A glutamate beside a stretch of greasy leucines gives this binding site its character: a binder here has to satisfy a negative charge and oily surface side by side. The target is the molybdenum cofactor guanylyltransferase from Pseudomonadota, and the binder is a nanobody. Every structure here, and every verdict on binding, comes from computation and not from an experiment.

Target sequence: MNSRRKLPVTAVILAGGRATRMGGTDKGLVELCGRPMIEHVLAALEPQVEHMVINANRNLERYAAFGRPVVTDADGAFLGPLAGLSAGLGAATTDLVLTVPCDCPLLVPDLAHRLHAAMQQQDAEIAVPFDGERLQPVFALVQRKLADSLAAYLAAGDRKIDLWFARHRLARVDFSDCPENFVNVNDPAERSALEARLMAGDPGA
Starting nanobody: QVQLQESGGGLVQAGGSLRLSCAASGSISRISAMGWYRQAPGKQREFVAISRYSLILYAGSVKGRFTISRDNAKNTVYLQMNSLEPEDTAVYYCNVRTGKDSYWGQGTQVTVSA

Backbone model:
Amino acid sequence: MNSRRKLPVTAVILAGGRATRMGGTDKGLVELCGRPMIEHVLAALEPQVEHMVINANRNLERYAAFGRPVVTDADGAFLGPLAGLSAGLGAATTDLVLTVPCDCPLLVPDLAHRLHAAMQQQDAEIAVPFDGERLQPVFALVQRKLADSLAAYLAAGDRKIDLWFARHRLARVDFSDCPENFVNVNDPAERSALEARLMAGDPGA
Amino acid sequence: QVQLQESGGGLVQAGGSLRLSCAASGSISRISAMGWYRQAPGKQREFVAISRYSLILYAGSVKGRFTISRDNAKNTVYLQMNSLEPEDTAVYYCNVRTGKDSYWGQGTQVTVSA
């Protein structure tokens, strides 16, 4: 265990996507290396943040069994990651909220700290990683004071995350050194390939 | 360049325990994974355990007996080996991954006598 302190942040793991609501595969519950995907995300965030909540709209009992509060989207009319962020902002007691997808099992151990440092240095209200090719808006560190702004935005029928970000002071944070942080592990072939690379000892070289 | 220093091997009676360690040093970019492999005489190198940050995987033959752990501040990986059997006799190799690169240690001998 290194000496890095947990941040006073509530992480919101986004497990309430549209496919899940339509009866599709619940990505947070598929297994990788013998454990549900969301367990890898929770374990990666545990040393980084003081609080975690799970945003889910289906399989609520299964998600509750992971030992973290489960929050649902306020209304079925609000689809997508902003609805999960809004639910998380309402549930959080910390001044900062971090959203993270449930299907990115390769999170780096300094994710929250890098976003937090950039937010403070740039005097920003939102910090979002740039992976070297594009922004990754579902990994957002957001000041809780923006909860009313987001609620009004969603109530007006808007859902575009980049347009809501544009209303606030945004830090674009360079994560081009660790693109693996953003890899979604979506299908059985991708999961098997990752496990095989871990076992082989030569991961792509 | 990354240099790996392994230690903790040796001779032990069946049922005994050993703890291997491997420290990475040198020109280190960010380490993504650290793991253990082994090679018995006349056999191919086989996977034992790996830690990719919080993601941990064990070979079926060692699950429940061996435990991998890391100290990221020291760039060090450990393998606690309990309930050792003669079949665990091998040279144990440390593996360290830094994104696109993979590094191997020189190996440390583990011998389990009946």
């Amino acid at each position: 265990m290194n000496s890095r302190r947990k941040l006073p942040v509530t992480a919101v793991i986004l497990a309430g996507g549209r496919a899940t609501r339509m009866g599709g595969t619940d990505k947070g519950l598929v297994e990788l290396c013998g454990r549900p995907m969301i367990e890898h995300v929770l374990a990666a965030l545990e040393p980084q943040v003081e609080h975690m909540v799970i945003n889910a709209n289906r399989n609520l009992e299964r998600y509750a069994a992971f030992g973290r509060p489960v929050v649902t989207d306020a209304d079925g009319a609000f689809l997508g990651p902003l609805a999960g962020l809004s639910a998380g902002l309402g549930a959080a007691t910390t001044d900062l909220v971090l959203t993270v997808p449930c299907d990115c099992p390769l999170l780096v151990p300094d994710l929250a700290h890098r976003l937090h440092a950039a937010m403070q240095q740039q005097d920003a209200e939102i910090a979002v990683p740039f992976d070297g090719e594009r922004l990754q808006p579902v990994f957002a560190l957001v000041q809780r004071k923006l909860a009313d702004s987001l609620a009004a935005y969603l109530a007006a029928g808007d859902r575009k995350i980049d347009l809501w970000f544009a209303r606030h002071r945004l830090a674009r944070v360079d994560f081009s050194d660790c693109p693996e942080n953003f890899v979604n592990v979506n299908d059985p072939a991708e999961r098997s390939a990752l496990e095989a690379r871990l076992m082989a000892g030569d991961p792509g070289a | 360049q990354v240099q790996l220093q392994e230690s903790g091997g040796g001779l032990v009676q069946a049922g005994g325990s050993l703890r291997l360690s491997c420290a990475a040093s040198g020109s280190i970019s960010r380490i993504s994974a650290m793991g253990w492999y082994r090679q018995a005489p006349g056999k191919q190198r086989e996977f034992v355990a790996i830690s990719r940050y919080s993601l941990i995987l064990y070979a079926g033959s060692v699950k429940g007996r061996f435990t991998i752990s890391r100290d990221n501040a020291k760039n060090t990986v450990y393998l606690q080996m309990n309930s050792l059997e003669p079949e665990d006799t091998a040279v144990y190799y440390c593996n360290v991954r830094t994104g696109k690169d993979s590094y191997w240690g020189q190996g440390t001998q583990v011998t389990v006598s009946a």

Residues are numbered straight along each chain, not by an antibody scheme. The glutamate is the target's Glu180, and its greasy neighbors include Leu106 and Leu198. In the starting model, the binder's Arg52 forms a salt bridge with Glu180 and also packs against both leucines. Nearby, the binder's Leu55 sits among the target's Leu32, Cys33 and His40, while its Asn95, Arg97 and Ser102 reach the stretch around Gly201. Each candidate below edits the working design, meaning the best one so far.

## Tyrosine 53 to valine

The binder's Tyr53, in the second loop (CDR2), lies against the target's Val108 and Pro109. Would a smaller, purely greasy side chain do the same job?

The edit is predicted to be strongly deleterious, and the starting design stays in place. The model no longer settles on a reliable placement, so there are no new contacts to read. Valine lacks tyrosine's broad ring and its hydroxyl, and losing either may matter.

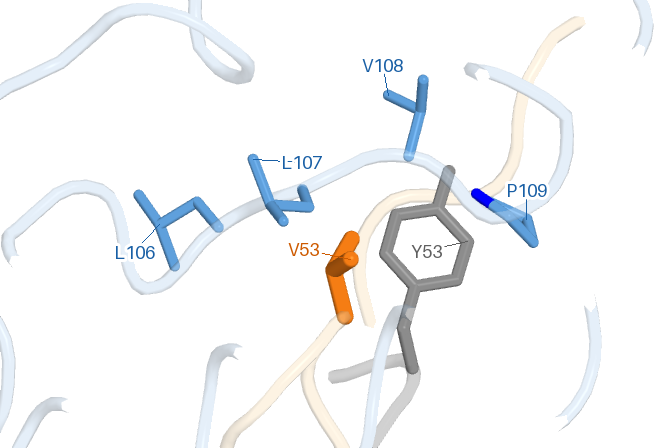
Tyrosine 53 to valine near the target's Leu106, Leu107, Val108 and Pro109, with the old side chain gray, the new one orange and the target blue, laid onto the earlier pose. Throughout, dashed lines are the polar contacts of just the one model drawn; a bond that most other predictions lack is treated as absent in the text.

## Isoleucine 50 to phenylalanine

The binder's Ile50, also in CDR2, packs on the target's Leu198. Is there anything to gain from a larger, aromatic side chain?

Predicted binding is essentially unchanged, so the edit is not carried forward. Phe50 still packs on Leu198. Around it, Arg52 gains a hydrogen bond to the backbone of Leu106 but loses its packing on Leu198, and other small contacts come and go. One greasy group probably replaces another here without much net effect.

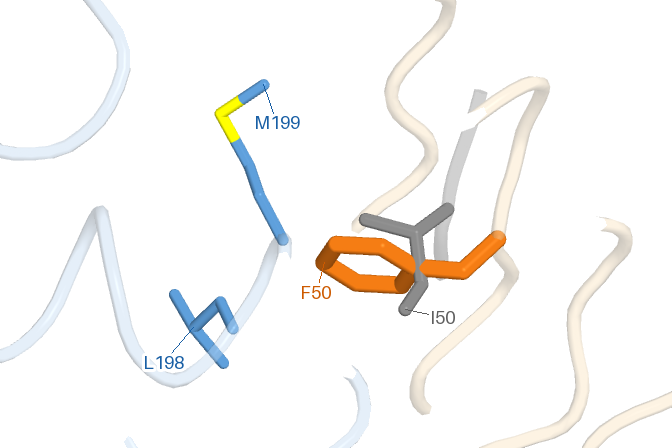
Isoleucine 50 to phenylalanine, beside the target's Leu198 and Met199.

## Arginine 52 to tyrosine, serine 54 to threonine

This candidate gives up the salt bridge between the binder's Arg52 and Glu180, along with that arginine's packing on Leu106 and Leu198. It also enlarges Ser54, which rests on the target's Ala43 and Ala44. Can an aromatic ring make up for a lost charge pair?

The pair is predicted to be beneficial, a plain gain, and becomes the working design. Tyr52 packs on Leu106, Glu180, Leu198 and Ala205, while Thr54 keeps its contact with Ala43. The ring may suit this largely greasy surface better than a charge does, but the two edits came together, so neither can claim the gain.

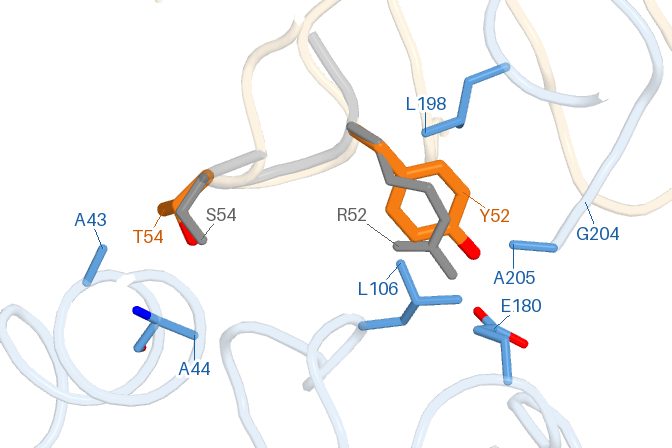
Arginine 52 to tyrosine and serine 54 to threonine, with the target's Ala43, Ala44, Leu106, Glu180 and Leu198 among the residues drawn.

## Threonine 54 to valine, leucine 55 to arginine

In the working design, the binder's Thr54 packs on Ala43, and Leu55 packs on Cys33 and His40. What happens if the first becomes greasier and the second takes on a positive charge?

The modelled interaction gets much weaker, and the working design stands. No dependable arrangement emerges. A charged arginine is probably a poor replacement for leucine in a greasy spot, though the valine may share the blame.

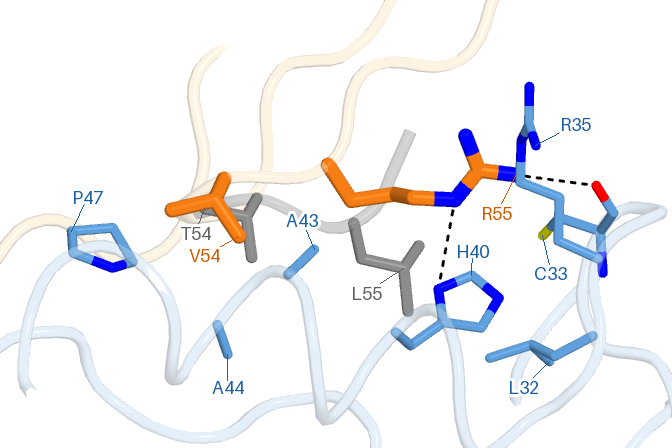
Threonine 54 to valine and leucine 55 to arginine, near the target's Cys33, His40, Ala43 and Ala44.

## Asparagine 95 to tyrosine

The binder's Asn95, in the third loop (CDR3), has only a marginal contact with the target's Gly201. Could a tyrosine make more of this position?

In this setting it is a much poorer predicted binder, and the edit is dropped. The binder's placement becomes uncertain. Tyrosine is far bulkier than asparagine and may crowd its surroundings, but the contacts do not settle the matter.

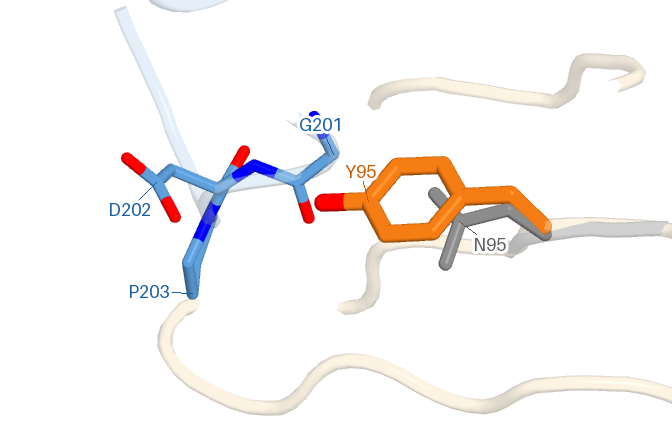
Asparagine 95 to tyrosine near the target's Gly201, Asp202 and Pro203, laid onto the earlier pose.

## Tyrosine 52 to tryptophan, lysine 100 to tyrosine

The binder's Tyr52 covers Leu106, Glu180, Leu198 and Ala205, whereas Lys100 in CDR3 merely grazes Pro203. Would two larger aromatic groups cover more of the target?

A large predicted loss follows, and Tyr52 and Lys100 both remain. With no trustworthy pose, the cause stays open: tryptophan may be too big for its place, or the new Tyr100 may be at fault.

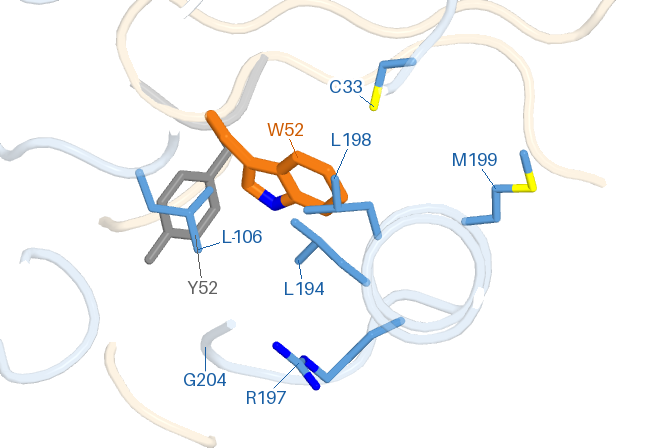
Tyrosine 52 to tryptophan, with the target's Leu106, Leu194 and Leu198 among the residues drawn, laid onto the earlier pose.

## Asparagine 95 to histidine, arginine 97 to serine

The binder's Arg97 hydrogen-bonds to the backbone of the target's Arg197, Leu198 and Asp202, and packs on Leu198 and Gly201. Asn95 still has its slight contact with Gly201. Can CDR3 manage with a histidine at 95 and a short serine at 97?

The double edit is predicted to be severely damaging and goes no further. The model loses its grip on how the binder sits. Serine is too small to replace arginine's reach, a likely part of the problem, though histidine's share is unknown.

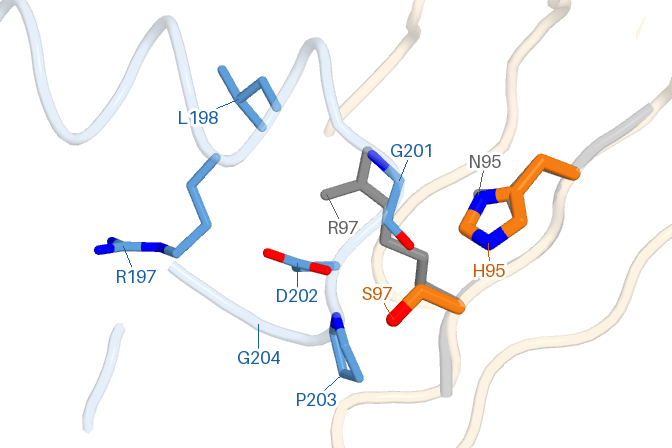
Asparagine 95 to histidine and arginine 97 to serine, near the target's Arg197, Leu198, Gly201 and Asp202, laid onto the earlier pose.

## Leucine 55 to asparagine

The binder's Leu55 packs on Cys33 and His40. Does that position accept a polar side chain of similar size?

It is predicted to be strongly disadvantageous, so leucine stays. No clear binding arrangement survives. Since this is the only edit, the loss belongs to it, and swapping a greasy group for a polar one is the likely reason.

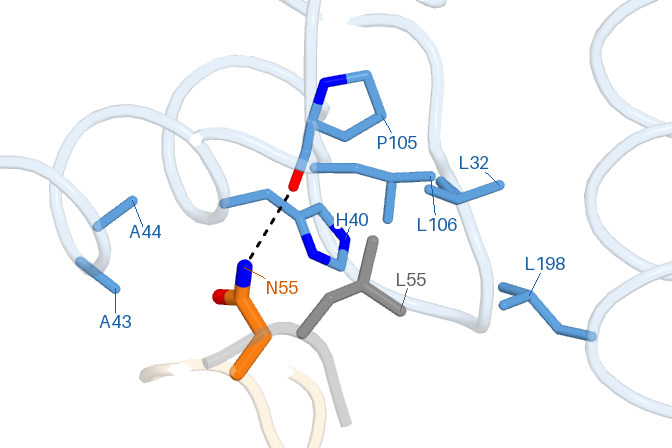
Leucine 55 to asparagine, with the target's Leu32, His40, Ala43 and Ala44 among the residues drawn.

## Leucine 55 to phenylalanine

If Leu55 belongs against Cys33 and His40, would a larger greasy group fill the space better?

The predicted interaction weakens sharply, and leucine is kept again. The modelled complex is not reliable enough to yield contacts. Phenylalanine is greasy too, so size or shape is the more likely obstacle.

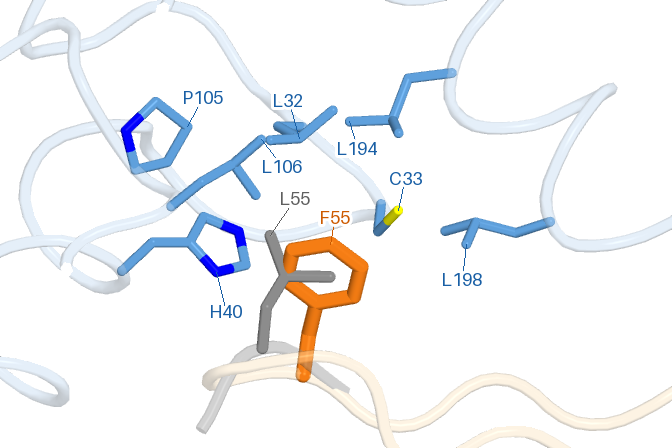
Leucine 55 to phenylalanine, near the target's Leu32, Cys33, His40 and Leu106.

## Tyrosine 52 to isoleucine, leucine 55 to glutamate

Here the binder's Tyr52, on Leu106, Glu180, Leu198 and Ala205, loses its ring, and Leu55, on Cys33 and His40, gains a negative charge. Can CDR2 absorb both?

This is a far poorer predicted binder, and neither edit is kept. Its position on the target cannot be assigned with any assurance. A charge at 55 probably fits the greasy contact badly, but the isoleucine could also contribute.

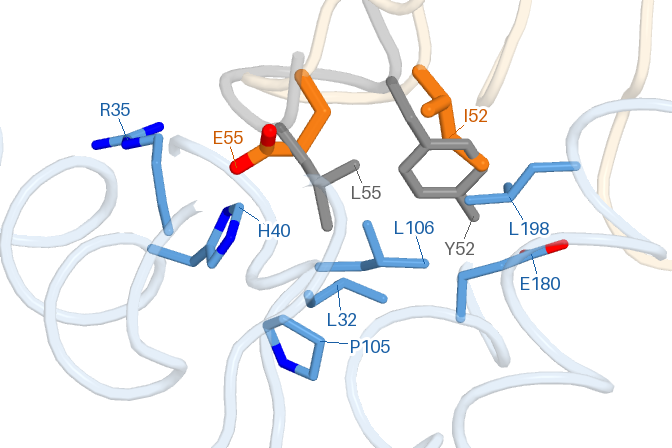
Tyrosine 52 to isoleucine and leucine 55 to glutamate, near the target's His40, Leu106, Glu180 and Leu198.

## Arginine 97 to tyrosine

The binder's Arg97 has three backbone partners, on Arg197, Leu198 and Asp202, plus packing on Leu198 and Gly201. Is it worth trading all that for an aromatic ring?

The answer is a plain predicted gain, and Tyr97 joins the working design. It packs on Pro203 and Gly204 instead. Elsewhere, Tyr53 now reaches Leu106 and Glu180, and Leu55 touches Leu32. The ring's packing on proline may repay the lost hydrogen bonds, perhaps helped by the shifts in CDR2.

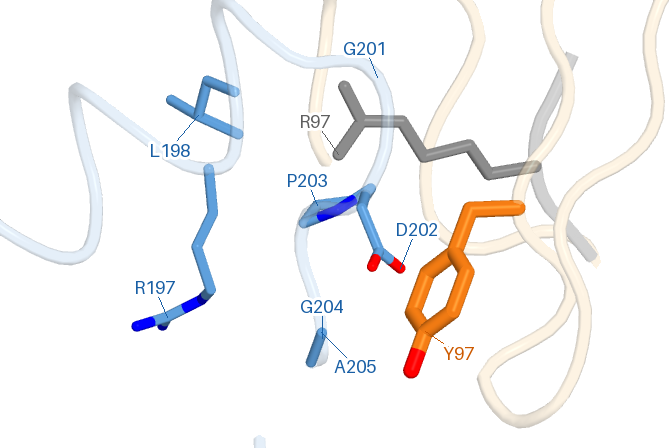
Arginine 97 to tyrosine, with the target's Leu198, Gly201, Pro203 and Gly204 among the residues drawn.

## Threonine 54 to alanine, leucine 55 to isoleucine, asparagine 95 to tyrosine

The binder's Thr54 packs on Ala43 and Ala44 and hydrogen-bonds to the backbone of Ala44. Leu55 touches a ring of residues including Leu32, Cys33, His40 and Leu106, and Asn95 packs on Gly201. Does tyrosine 95 fare differently now that position 97 is a tyrosine and two CDR2 residues change with it?

The trio is predicted to be advantageous, again plainly, and all three edits are carried forward. Ala54 keeps both alanine contacts, and Ile55 holds Cys33 and His40 but touches less overall. Tyr95 hydrogen-bonds to the backbone of Gly201 and packs on Gly201 and Pro203. That new contact may help, but the three edits cannot be separated. The same tyrosine failed earlier, so its surroundings appear to matter.

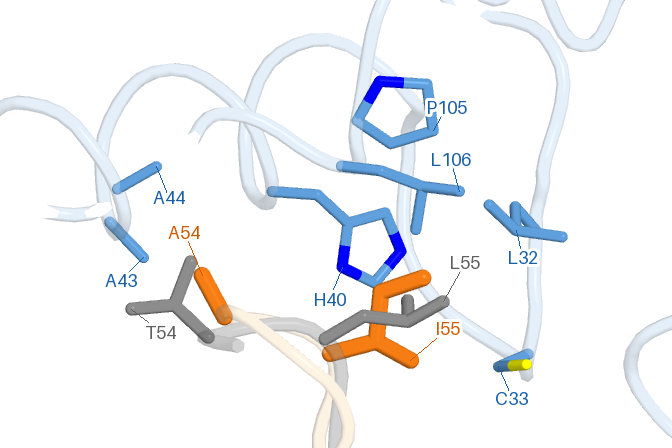
Threonine 54 to alanine and leucine 55 to isoleucine, near the target's Cys33, His40, Ala43 and Ala44.

## Tyrosine 52 to lysine, leucine 57 to tyrosine

The binder's Tyr52 now packs on Leu106, Leu194, Leu198 and Pro203, and Leu57 packs on Cys33. Would a positive charge at 52, with Glu180 nearby, and a ring at 57 work instead?

Predicted binding falls steeply, and the working design is unchanged. The model offers no firm placement. Lysine gives up the aromatic packing, a plausible cost, but the edit at 57 is not tested separately.

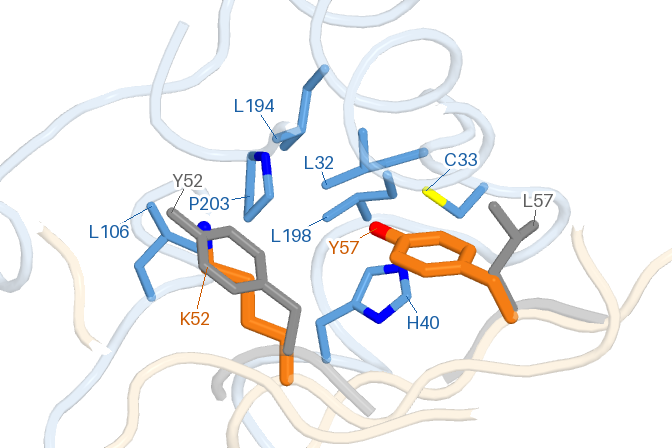
Tyrosine 52 to lysine and leucine 57 to tyrosine, near the target's Cys33, Leu106, Leu194 and Leu198, laid onto the earlier pose.

## Tyrosine 52 to lysine, tyrosine 53 to lysine

Lysine returns at 52, this time beside a second one at 53, where the binder's Tyr53 packs on Leu106 and Glu180 and hydrogen-bonds to Glu180. Do two positive charges suit the acidic residue?

They are predicted to be highly deleterious together, and both tyrosines stay. The expected pose dissolves into uncertainty. Attraction to Glu180 apparently does not repay the loss of two rings among leucines.

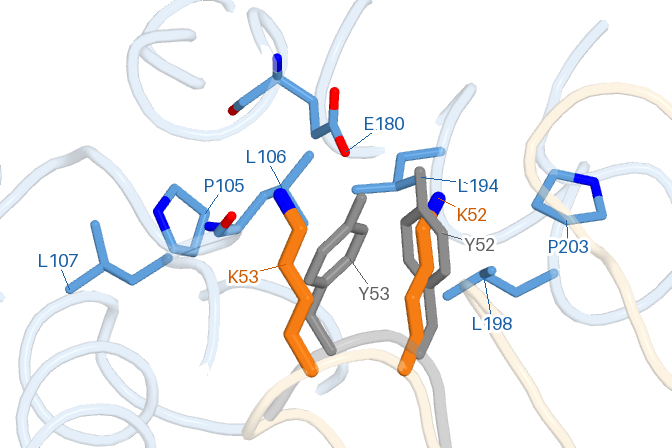
Tyrosine 52 to lysine and tyrosine 53 to lysine, near the target's Leu106, Glu180, Leu194 and Leu198, laid onto the earlier pose.

## Tyrosine 53 to asparagine, alanine 54 to asparagine, isoleucine 55 to tryptophan

Three neighbors change at once: the binder's Tyr53, on Leu106 and Glu180; Ala54, on Ala43 and Ala44; and Ile55, on Cys33 and His40. Can the loop rebuild its contacts with two polar groups and one large ring?

The modelled interaction collapses to a much weaker one, so none of the three is adopted. No contacts can be read with confidence. Lost greasy packing is a reasonable suspicion, but the trial cannot say which edit costs most.

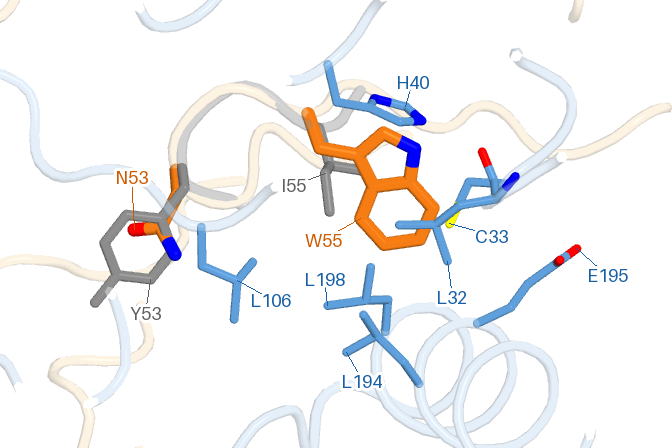
Tyrosine 53 to asparagine and isoleucine 55 to tryptophan, near the target's Cys33, His40, Leu106 and Leu198, laid onto the earlier pose.

## Isoleucine 55 to tryptophan

What if the tryptophan comes alone, replacing only the Ile55 that packs on Cys33 and His40?

It is still a far poorer predicted binder, and isoleucine remains. The binder's seating is again unclear. Tryptophan alone is enough to cause a large loss, probably because it is too bulky here.

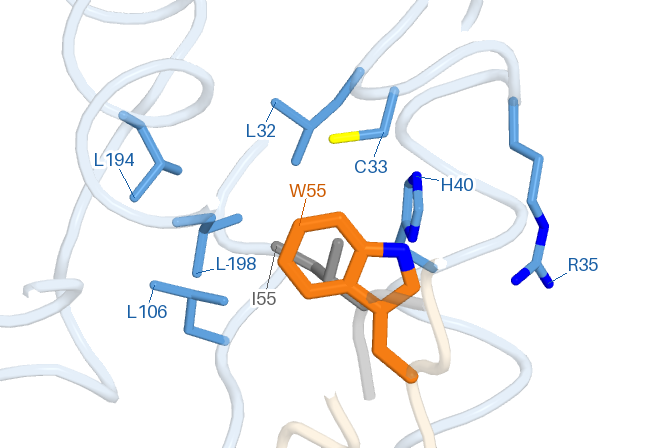
Isoleucine 55 to tryptophan, near the target's Leu32, Cys33, His40 and Leu106.

## Aspartate 101 to threonine

The binder's Asp101, in CDR3, has no steady contact with the target. Does removing its negative charge matter?

The edit is predicted to be neutral, and aspartate is retained. Thr101 touches nothing steadily either. The binder's Arg30 shifts its salt bridge from Glu180 to Asp177 and comes near the like-charged Arg114, with no clear net effect.

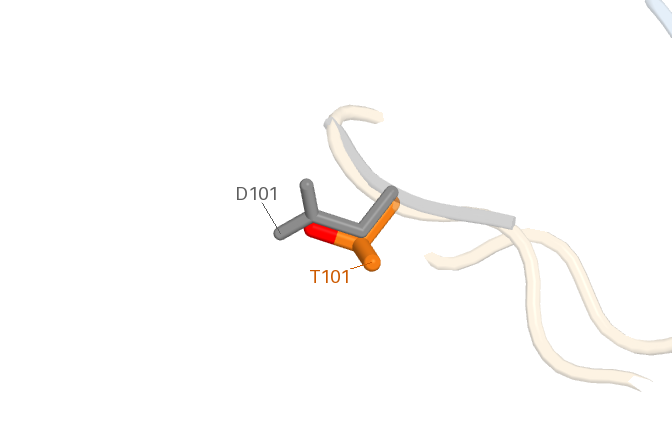
Aspartate 101 to threonine, where no target residue is close enough to be drawn.

## The design that stands at the end

The best design is the one completed by the triple edit at 54, 55 and 95. It differs from the start by Tyr52, Ala54, Ile55, Tyr95 and Tyr97, and is predicted to be a far better binder than the starting nanobody.

Final nanobody: QVQLQESGGGLVQAGGSLRLSCAASGSISRISAMGWYRQAPGKQREFVAISYYAIILYAGSVKGRFTISRDNAKNTVYLQMNSLEPEDTAVYYCYVYTGKDSYWGQGTQVTVSA

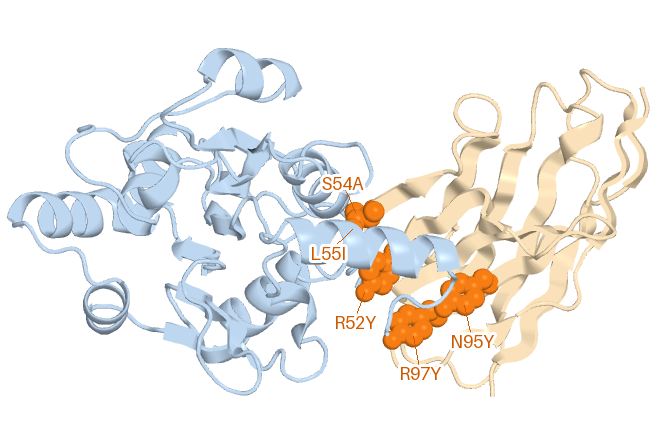
The whole final complex, with the target pale blue, the binder pale orange and the side chains that differ from the start shown as orange spheres.

## What this target wants from a binder

The predictions favor aromatic side chains around the target's leucines and Pro203. At binder position 52, tyrosine is in the working design, while tryptophan, isoleucine and lysine all fail, though always with a companion edit. Tyrosine 53 looks important: valine alone is costly there. Tyrosine 97 helps on its own, and tyrosine 95 appears to depend on its surroundings.

Position 55, facing Cys33 and His40, calls for a mid-sized greasy side chain. Leucine and isoleucine both appear in successful designs, whereas asparagine, phenylalanine and tryptophan each fail alone. Arginine and glutamate fail in company. Position 54, against Ala43 and Ala44, accepts small residues, but its own effect is never isolated. Position 50 tolerates either isoleucine or phenylalanine on Leu198.

For Glu180, the final model uses Arg30's salt bridge and Tyr53's hydrogen bond, leaving Tyr52 to cover the greasy surface. The predictions therefore advise against placing charge at 55, oversized rings at 55, or lysines in place of the tyrosines at 52 and 53.